# Designing a nanobody against an ATP synthase delta/epsilon protein

The target is an ATP synthase F1 complex delta/epsilon subunit N-terminal domain-containing protein from unclassified Candidatus Rokubacteria.

Target sequence: MTGIFKVSIFDQGRKLYDAVASQVTLPGVEGELAVLDFHGPMISLLKAGRISVDGKYLPIRQGVALVDRNELLVLVER

Starting nanobody, numbered sequentially along the chain: DVQLVESGGGSVQAGGSLRLSCAASGRNVIFGLVAWFRQAPGKEREFVVAISWSYGEPSYADSVKGRFTISVDNAKDTVYLQMNSLKPEDTAVYYCAAIARYVGSSEWNLYWGLGTQVTVSS

Computed backbone of the complex, before any changes:
Amino acid sequence: MTGIFKVSIFDQGRKLYDAVASQVTLPGVEGELAVLDFHGPMISLLKAGRISVDGKYLPIRQGVALVDRNELLVLVER
Amino acid sequence: DVQLVESGGGSVQAGGSLRLSCAASGRNVIFGLVAWFRQAPGKEREFVVAISWSYGEPSYADSVKGRFTISVDNAKDTVYLQMNSLKPEDTAVYYCAAIARYVGSSEWNLYWGLGTQVTVSS
Repeated sequence: MTGIFKVSIFDQGRKLYDAVASQVTLPGVEGELAVLDFHGPMISLLKAGRISVDGKYLPIRQGVALVDRNELLVLVER
Repeated sequence: DVQLVESGGGSVQAGGSLRLSCAASGRNVIFGLVAWFRQAPGKEREFVVAISWSYGEPSYADSVKGRFTISVDNAKDTVYLQMNSLKPEDTAVYYCAAIARYVGSSEWNLYWGLGTQVTVSS
């Protein structure tokens, strides 16, 4: 189901993204993750790859994401 | 204002243990993601472990799995990192980081502690 998510993405010292989005994919260590596949609060580790937020790509070296309800919090290293 | 203060660092022989604390302060604050990072001299900052403040299932970097354990004490607004079977490559400054917001705000922000030194000698 397509929804509206509040997405906050941080580099170690900067807020890289802070907006609502409808489609988010993450380069999870166990495979690509679509945010719509999450159930309840979950932490996922991210490997080198790209985060996609409504078609905009953000390359990362590693990271961690928390999904809770309709909020996505991500801390990355580039 | 949100503040994070790390403590519990020090020097230990290889095979030893240390327990780090990250005390969080701030009124009317909702904590989301809390993580530990570390940085050794001349190296990039490295992810160690993260946990959801409210949900509690942690995720560890492979290099520390089975040796480090994170926990949250909601009553004391404190996150602990128990570090066992320490190795010289664990030597680093350890930083606590939190993504948090104030009650009534939709804006999440990132906060860092000042770090605590851990030194593991052979």

Every structure and effect on binding here is a computed estimate, and none has been measured.

## Glycine in place of Ile51, tyrosine in place of Leu110

What comes of shrinking a CDR2 residue while enlarging one in CDR3? Predicted binding is about the same, so the starting design remains the current lead. Position 51 only grazes the target's Ile43 either way, and Tyr110 covers the target's Phe10, Gln12 and Leu75 just as leucine does.

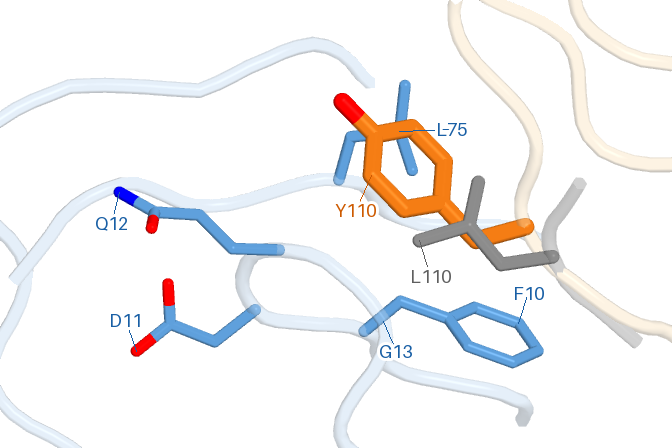
Tyrosine (orange) in place of Leu110 (gray), with target residues in blue, including Phe10, Gln12 and Leu75. Here and below, any dashes link polar atoms that lie close in one sampled model; a bond that most other predictions lack is treated as absent in the text.

## Threonine in place of Ser54, alanine in place of Ser106

Do these serines in CDR2 and CDR3 matter? The modelled interface holds steady, and neither mutation is kept. Thr54 loses a faint contact with the target's Asp68. Ala106 hydrogen-bonds to the target's Lys6, but through backbone, which needs no particular side chain.

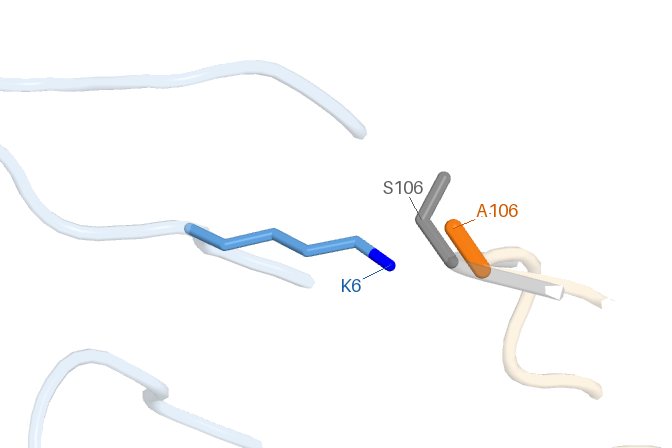
Alanine in place of Ser106, with the target's Lys6.

## Serine in place of Tyr55

What happens when CDR2 gives up an aromatic ring? The design outperforms in silico and becomes the current lead. Tyrosine's packing on the target's Pro41 disappears, but the binder's Ser54 now hydrogen-bonds to the target's Asp68, while its Glu57 and Ser59 meet the target's Ile43. Removing the ring may let the loop settle closer.

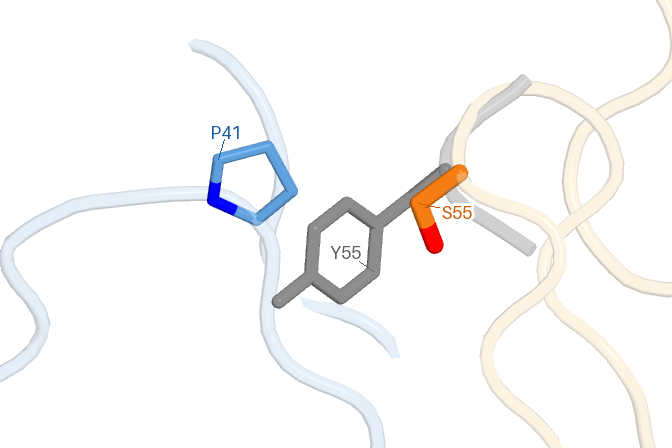
Serine in place of Tyr55, with the target's Pro41.

## Isoleucine in place of Glu57, aspartate in place of Leu110

How does moving a negative charge from CDR2 to CDR3 play out? It is predicted to strengthen binding, and both mutations join the current lead. Glu57 lay against the target's nonpolar Ile43, whereas Ile57 rests on its Pro41, a natural hydrophobic pairing. Asp110 retains leucine's contacts with the target's Phe10 and Leu75 and hydrogen-bonds to the backbone of Gln12 and Gly13, although the binder's Trp112 loses its own bond there. Either mutation, or both, could be responsible.

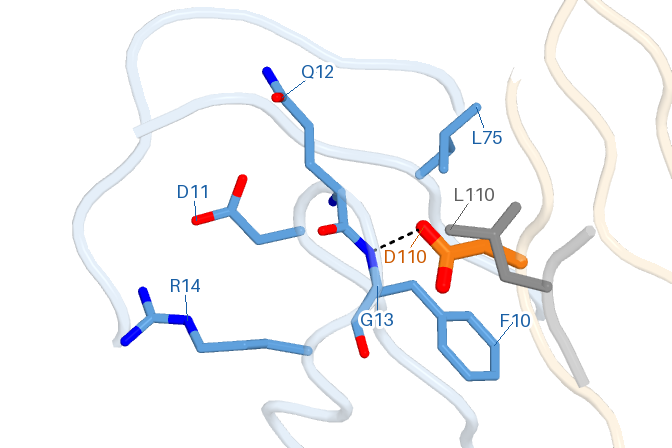
Aspartate in place of Leu110, with the target's Phe10 through Arg14 and Leu75.

## Tyrosine in place of Ser59

Is there room for a ring at the far end of CDR2? The modelled interface improves, and Tyr59 is carried forward in the current lead. Like serine, it touches the target's Ile43 and Leu45, but its broad face probably buries more of these greasy side chains. The binder's Ala50 also gains contact with that isoleucine.

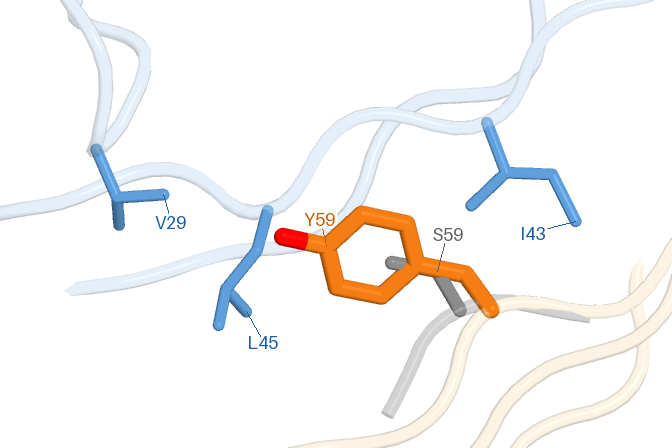
Tyrosine in place of Ser59, with the target's Val29, Ile43 and Leu45.

## Lysine in place of Ala97

What does a positive charge at the base of CDR3 do? It makes no appreciable difference in silico, so alanine stays. Ala97 hardly reaches the target's Leu75, while lysine forms a salt bridge with its Glu77 and a hydrogen bond with Gln12. Meanwhile the binder's Arg45 loses its bond to that glutamine, so the gains may amount to a trade.

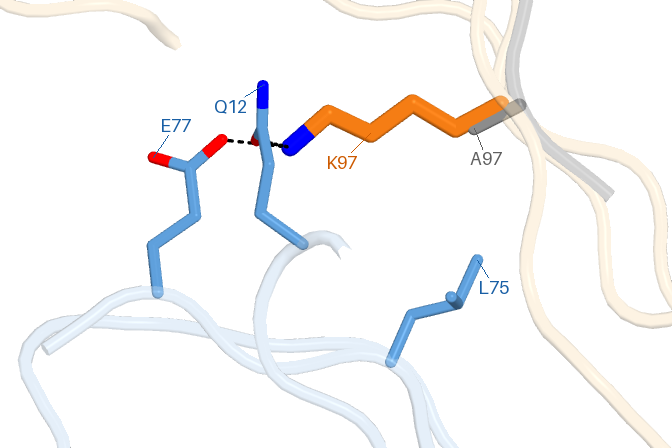
Lysine in place of Ala97, with the target's Gln12, Leu75 and Glu77.

## Leucine in place of Gly32, alanine in place of Tyr59

Suppose bulk is added to CDR1 and taken from CDR2? This design is predicted to bind more weakly and is set aside. Leu32 packs against the target's Leu66 and Leu73, which glycine only brushes, but the binder's Leu33 and Ser52 lose their hold on Leu66. Ala59 meets the target's Ile43 and Leu45 with far less surface than tyrosine. Crowding, the missing ring or both could explain the decline.

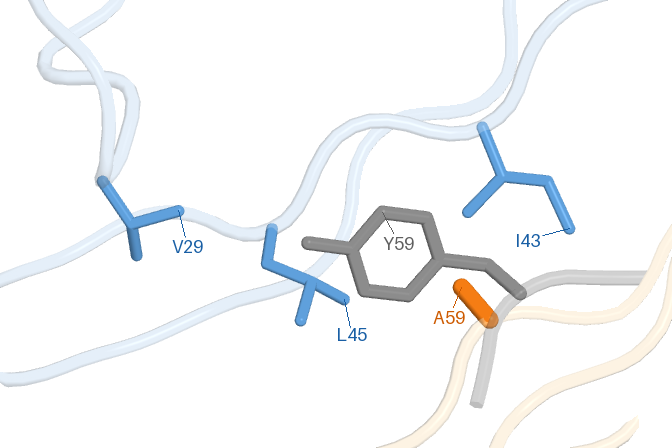
Alanine in place of Tyr59, with the target's Val29, Ile43 and Leu45.

## Tryptophan in place of Ile99

How does a larger hydrophobic residue fare in CDR3? The modelled interface deteriorates sharply, and the lead keeps isoleucine. Ile99 nestles among the target's Phe10, Leu73, Val74 and Leu75. With tryptophan, no reliable binding arrangement emerges, suggesting that its rigid rings cannot fit this space.

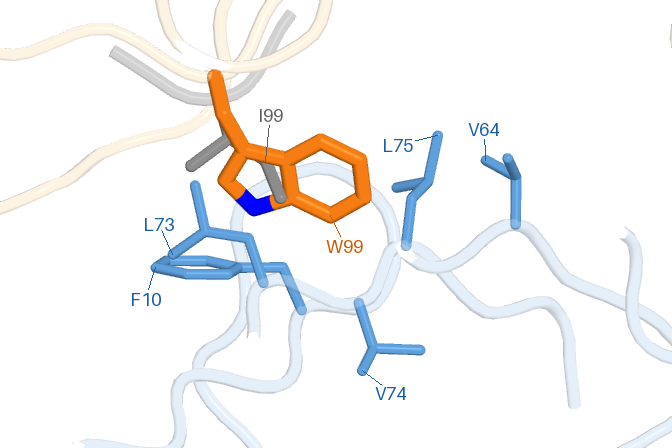
Tryptophan in place of Ile99, with the target's Phe10, Val64, Leu73, Val74 and Leu75.

## Serine in place of Leu33

What if this CDR1 residue becomes small and polar? The mutation is predicted to weaken binding greatly and is dropped. Leucine spans the target's Ile43 and Leu66, whereas serine reaches only Leu66. A hydroxyl is presumably a poor substitute for a hydrocarbon filling this nonpolar patch.

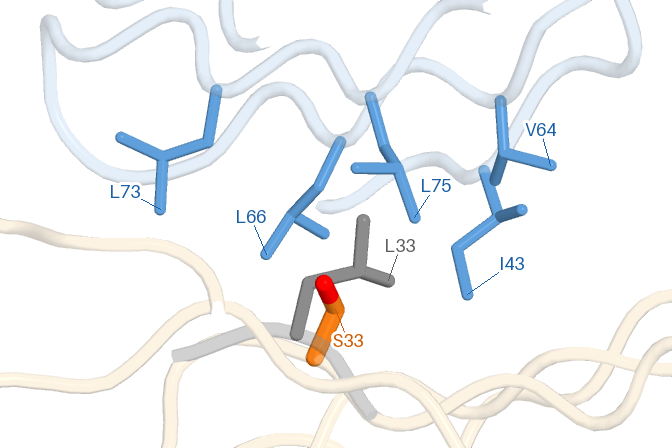
Serine in place of Leu33, with the target's Ile43, Val64, Leu66, Leu73 and Leu75.

## Alanine in place of Pro58

Does CDR2 depend on proline's stiffness? Predicted binding is essentially unchanged, and the current lead stands. Both residues merely skim the target's Ile43, so the proline ring seems to contribute little to the interface.

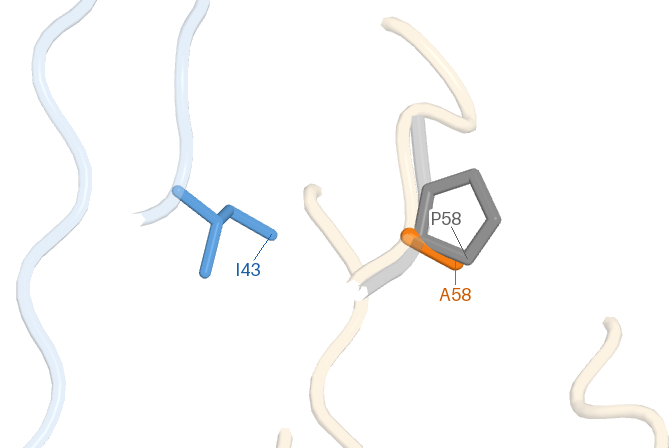
Alanine in place of Pro58, with the target's Ile43.

## Arginine in place of Leu33, tyrosine in place of Asn109

How about a charge in CDR1 together with a ring in CDR3? The design underperforms badly in silico and is discarded. The complex is too uncertain for new contacts to be assigned. Leu33 sits on the target's Ile43 and Leu66, while Asn109 scarcely touches its Phe10 and Lys15. Burying arginine's charge is the likelier problem, though the two mutations are not separated.

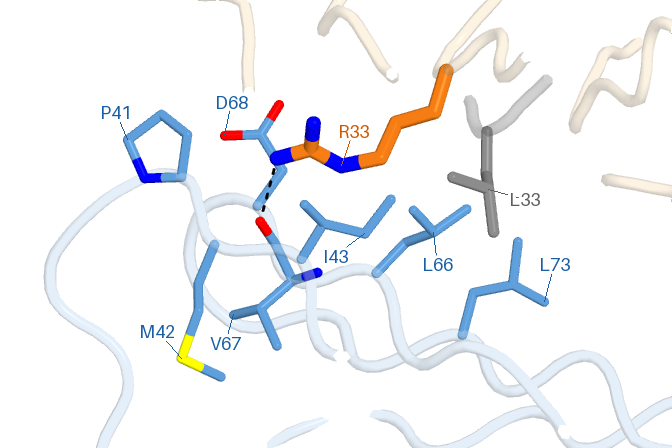
Arginine in place of Leu33, with target residues including Ile43, Leu66 and Asp68.

## Tyrosine in place of Ile99

Does a single ring behave differently from tryptophan here? Predicted binding is again far weaker, and Ile99 stays. Its snug packing on the target's Phe10, Leu73, Val74 and Leu75 gives way to a complex that cannot be modelled with confidence. Both aromatics point to a site suited to a compact aliphatic side chain.

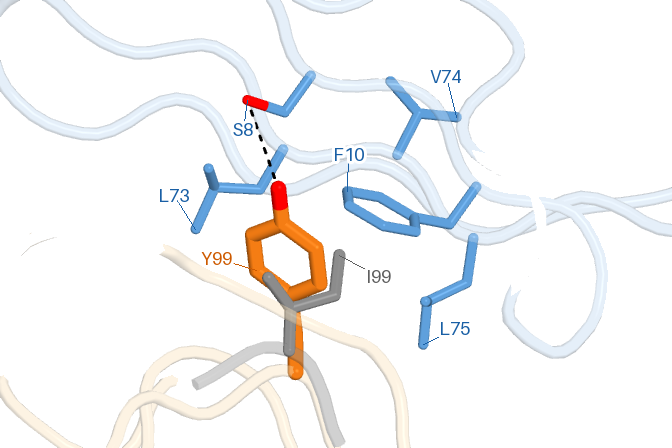
Tyrosine in place of Ile99, with the target's Ser8, Phe10, Leu73, Val74 and Leu75.

## Glycine in place of Ile57

What follows from removing this CDR2 side chain altogether? The modelled interface deteriorates, so isoleucine is retained. Glycine gives up the packing on the target's Pro41 and only grazes its Ile43. Lost hydrophobic contact is a plausible cause, perhaps along with a floppier loop.

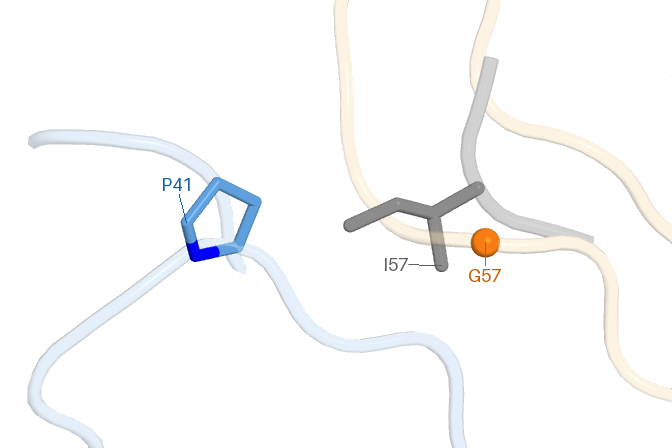
Glycine in place of Ile57, with the target's Pro41.

## Aspartate in place of Glu107

Does the length of this CDR3 acid matter? The design is level with the current lead in silico and is not adopted. Aspartate loses the salt bridge to the target's Lys15 and, like glutamate, lies near the similarly charged Asp18. That bridge appears to be worth little.

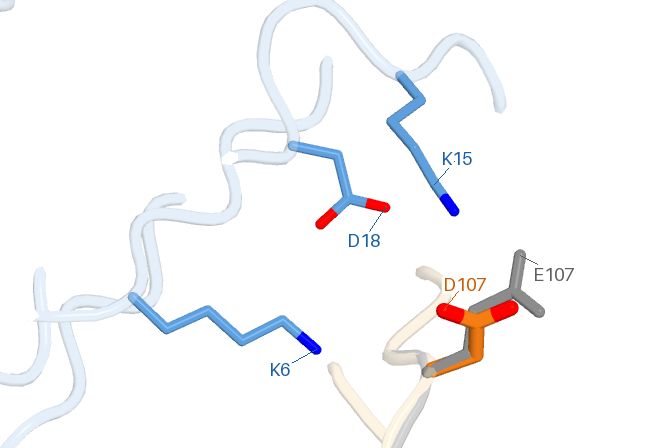
Aspartate in place of Glu107, with the target's Lys6, Lys15 and Asp18.

## Serine in place of Tyr59, proline in place of Tyr102

What is the effect of replacing a tyrosine in both CDR2 and CDR3? The pair is predicted to weaken binding, and both tyrosines stay. Ser59 still touches the target's Ile43 and Leu45, but the binder's Ala50 loses contact with Ile43, reversing the earlier gain. Position 102 has no lasting target contact either way. The earlier comparison of serine and tyrosine implicates position 59, though proline could also alter CDR3.

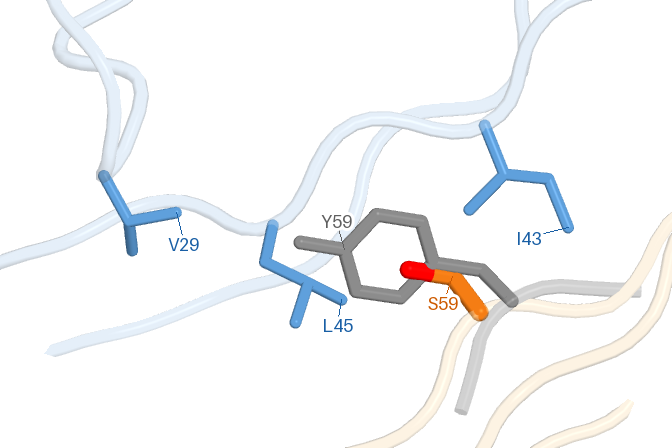
Serine in place of Tyr59, with the target's Val29, Ile43 and Leu45.

## Leucine in place of Ala50

What does a bigger side chain do at the start of CDR2? It underperforms in silico and is left out. Leucine adds the target's Val64 to alanine's contact with Ile43, but the binder's Ser55 and Ile57 both lose contact with the target's Pro41. The extra bulk may prop the loop away.

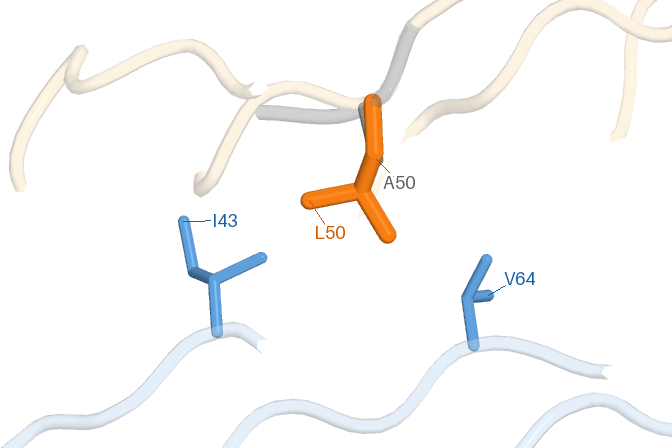
Leucine in place of Ala50, with the target's Ile43 and Val64.

## Phenylalanine in place of Ile51

And an aromatic residue one position along? The modelled interface neither improves nor deteriorates appreciably, so the lead is unchanged. Phenylalanine, like isoleucine and glycine, makes only glancing contact with the target's Ile43, suggesting that this side chain points away.

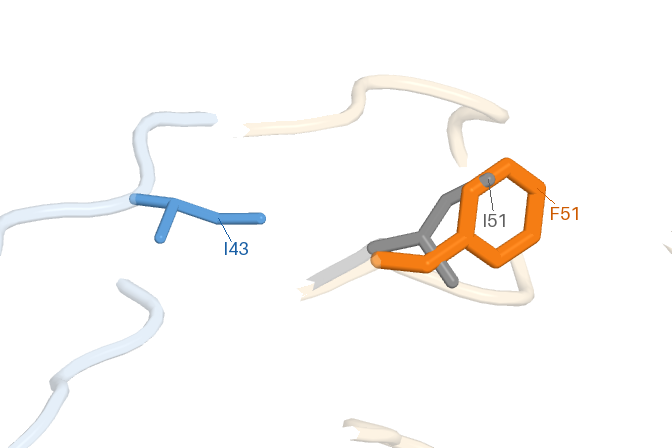
Phenylalanine in place of Ile51, with the target's Ile43.

## The resulting nanobody

The best design overall has serine in place of Tyr55, isoleucine in place of Glu57, tyrosine in place of Ser59 and aspartate in place of Leu110. Its interface is confidently modelled, and it is predicted to bind far more tightly than the start.

Final sequence: DVQLVESGGGSVQAGGSLRLSCAASGRNVIFGLVAWFRQAPGKEREFVVAISWSSGIPYYADSVKGRFTISVDNAKDTVYLQMNSLKPEDTAVYYCAAIARYVGSSEWNDYWGLGTQVTVSS

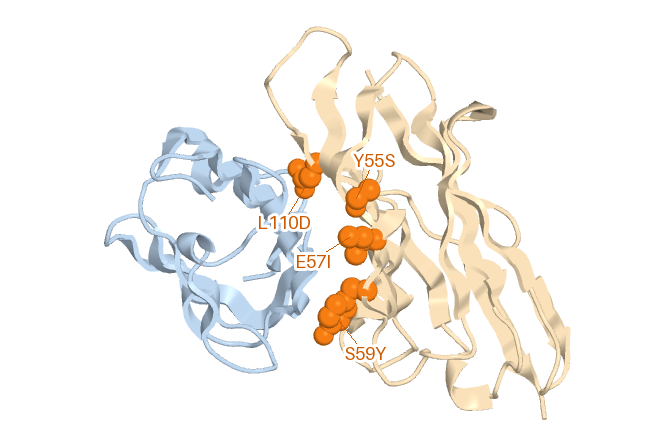
The final complex, with the target pale blue, the binder pale orange and side chains that differ from the start as orange spheres.

## What this target wants

The predictions favor well-fitted hydrophobic side chains on the target's strands. Binder position 33 suits leucine against Ile43 and Leu66, and position 99 suits isoleucine among Phe10, Leu73, Val74 and Leu75. The binder's Phe47 and Trp108 also pack on these strands, though neither is varied.

In CDR2, the predictions favor tyrosine at 59 over the target's Ile43 and Leu45, a hydrophobic residue at 57 on its Pro41, and small residues at 50 and 55. Aspartate at 110 fits the backbone of the target's Gln12 and Gly13, but its benefit is not isolated.

They argue against aromatics at 99, polar residues at 33, bulk at 50 and stripping down 57 or 59. Binder positions 51, 58 and 107 look tolerant, and an added salt bridge from 97 brings no predicted gain.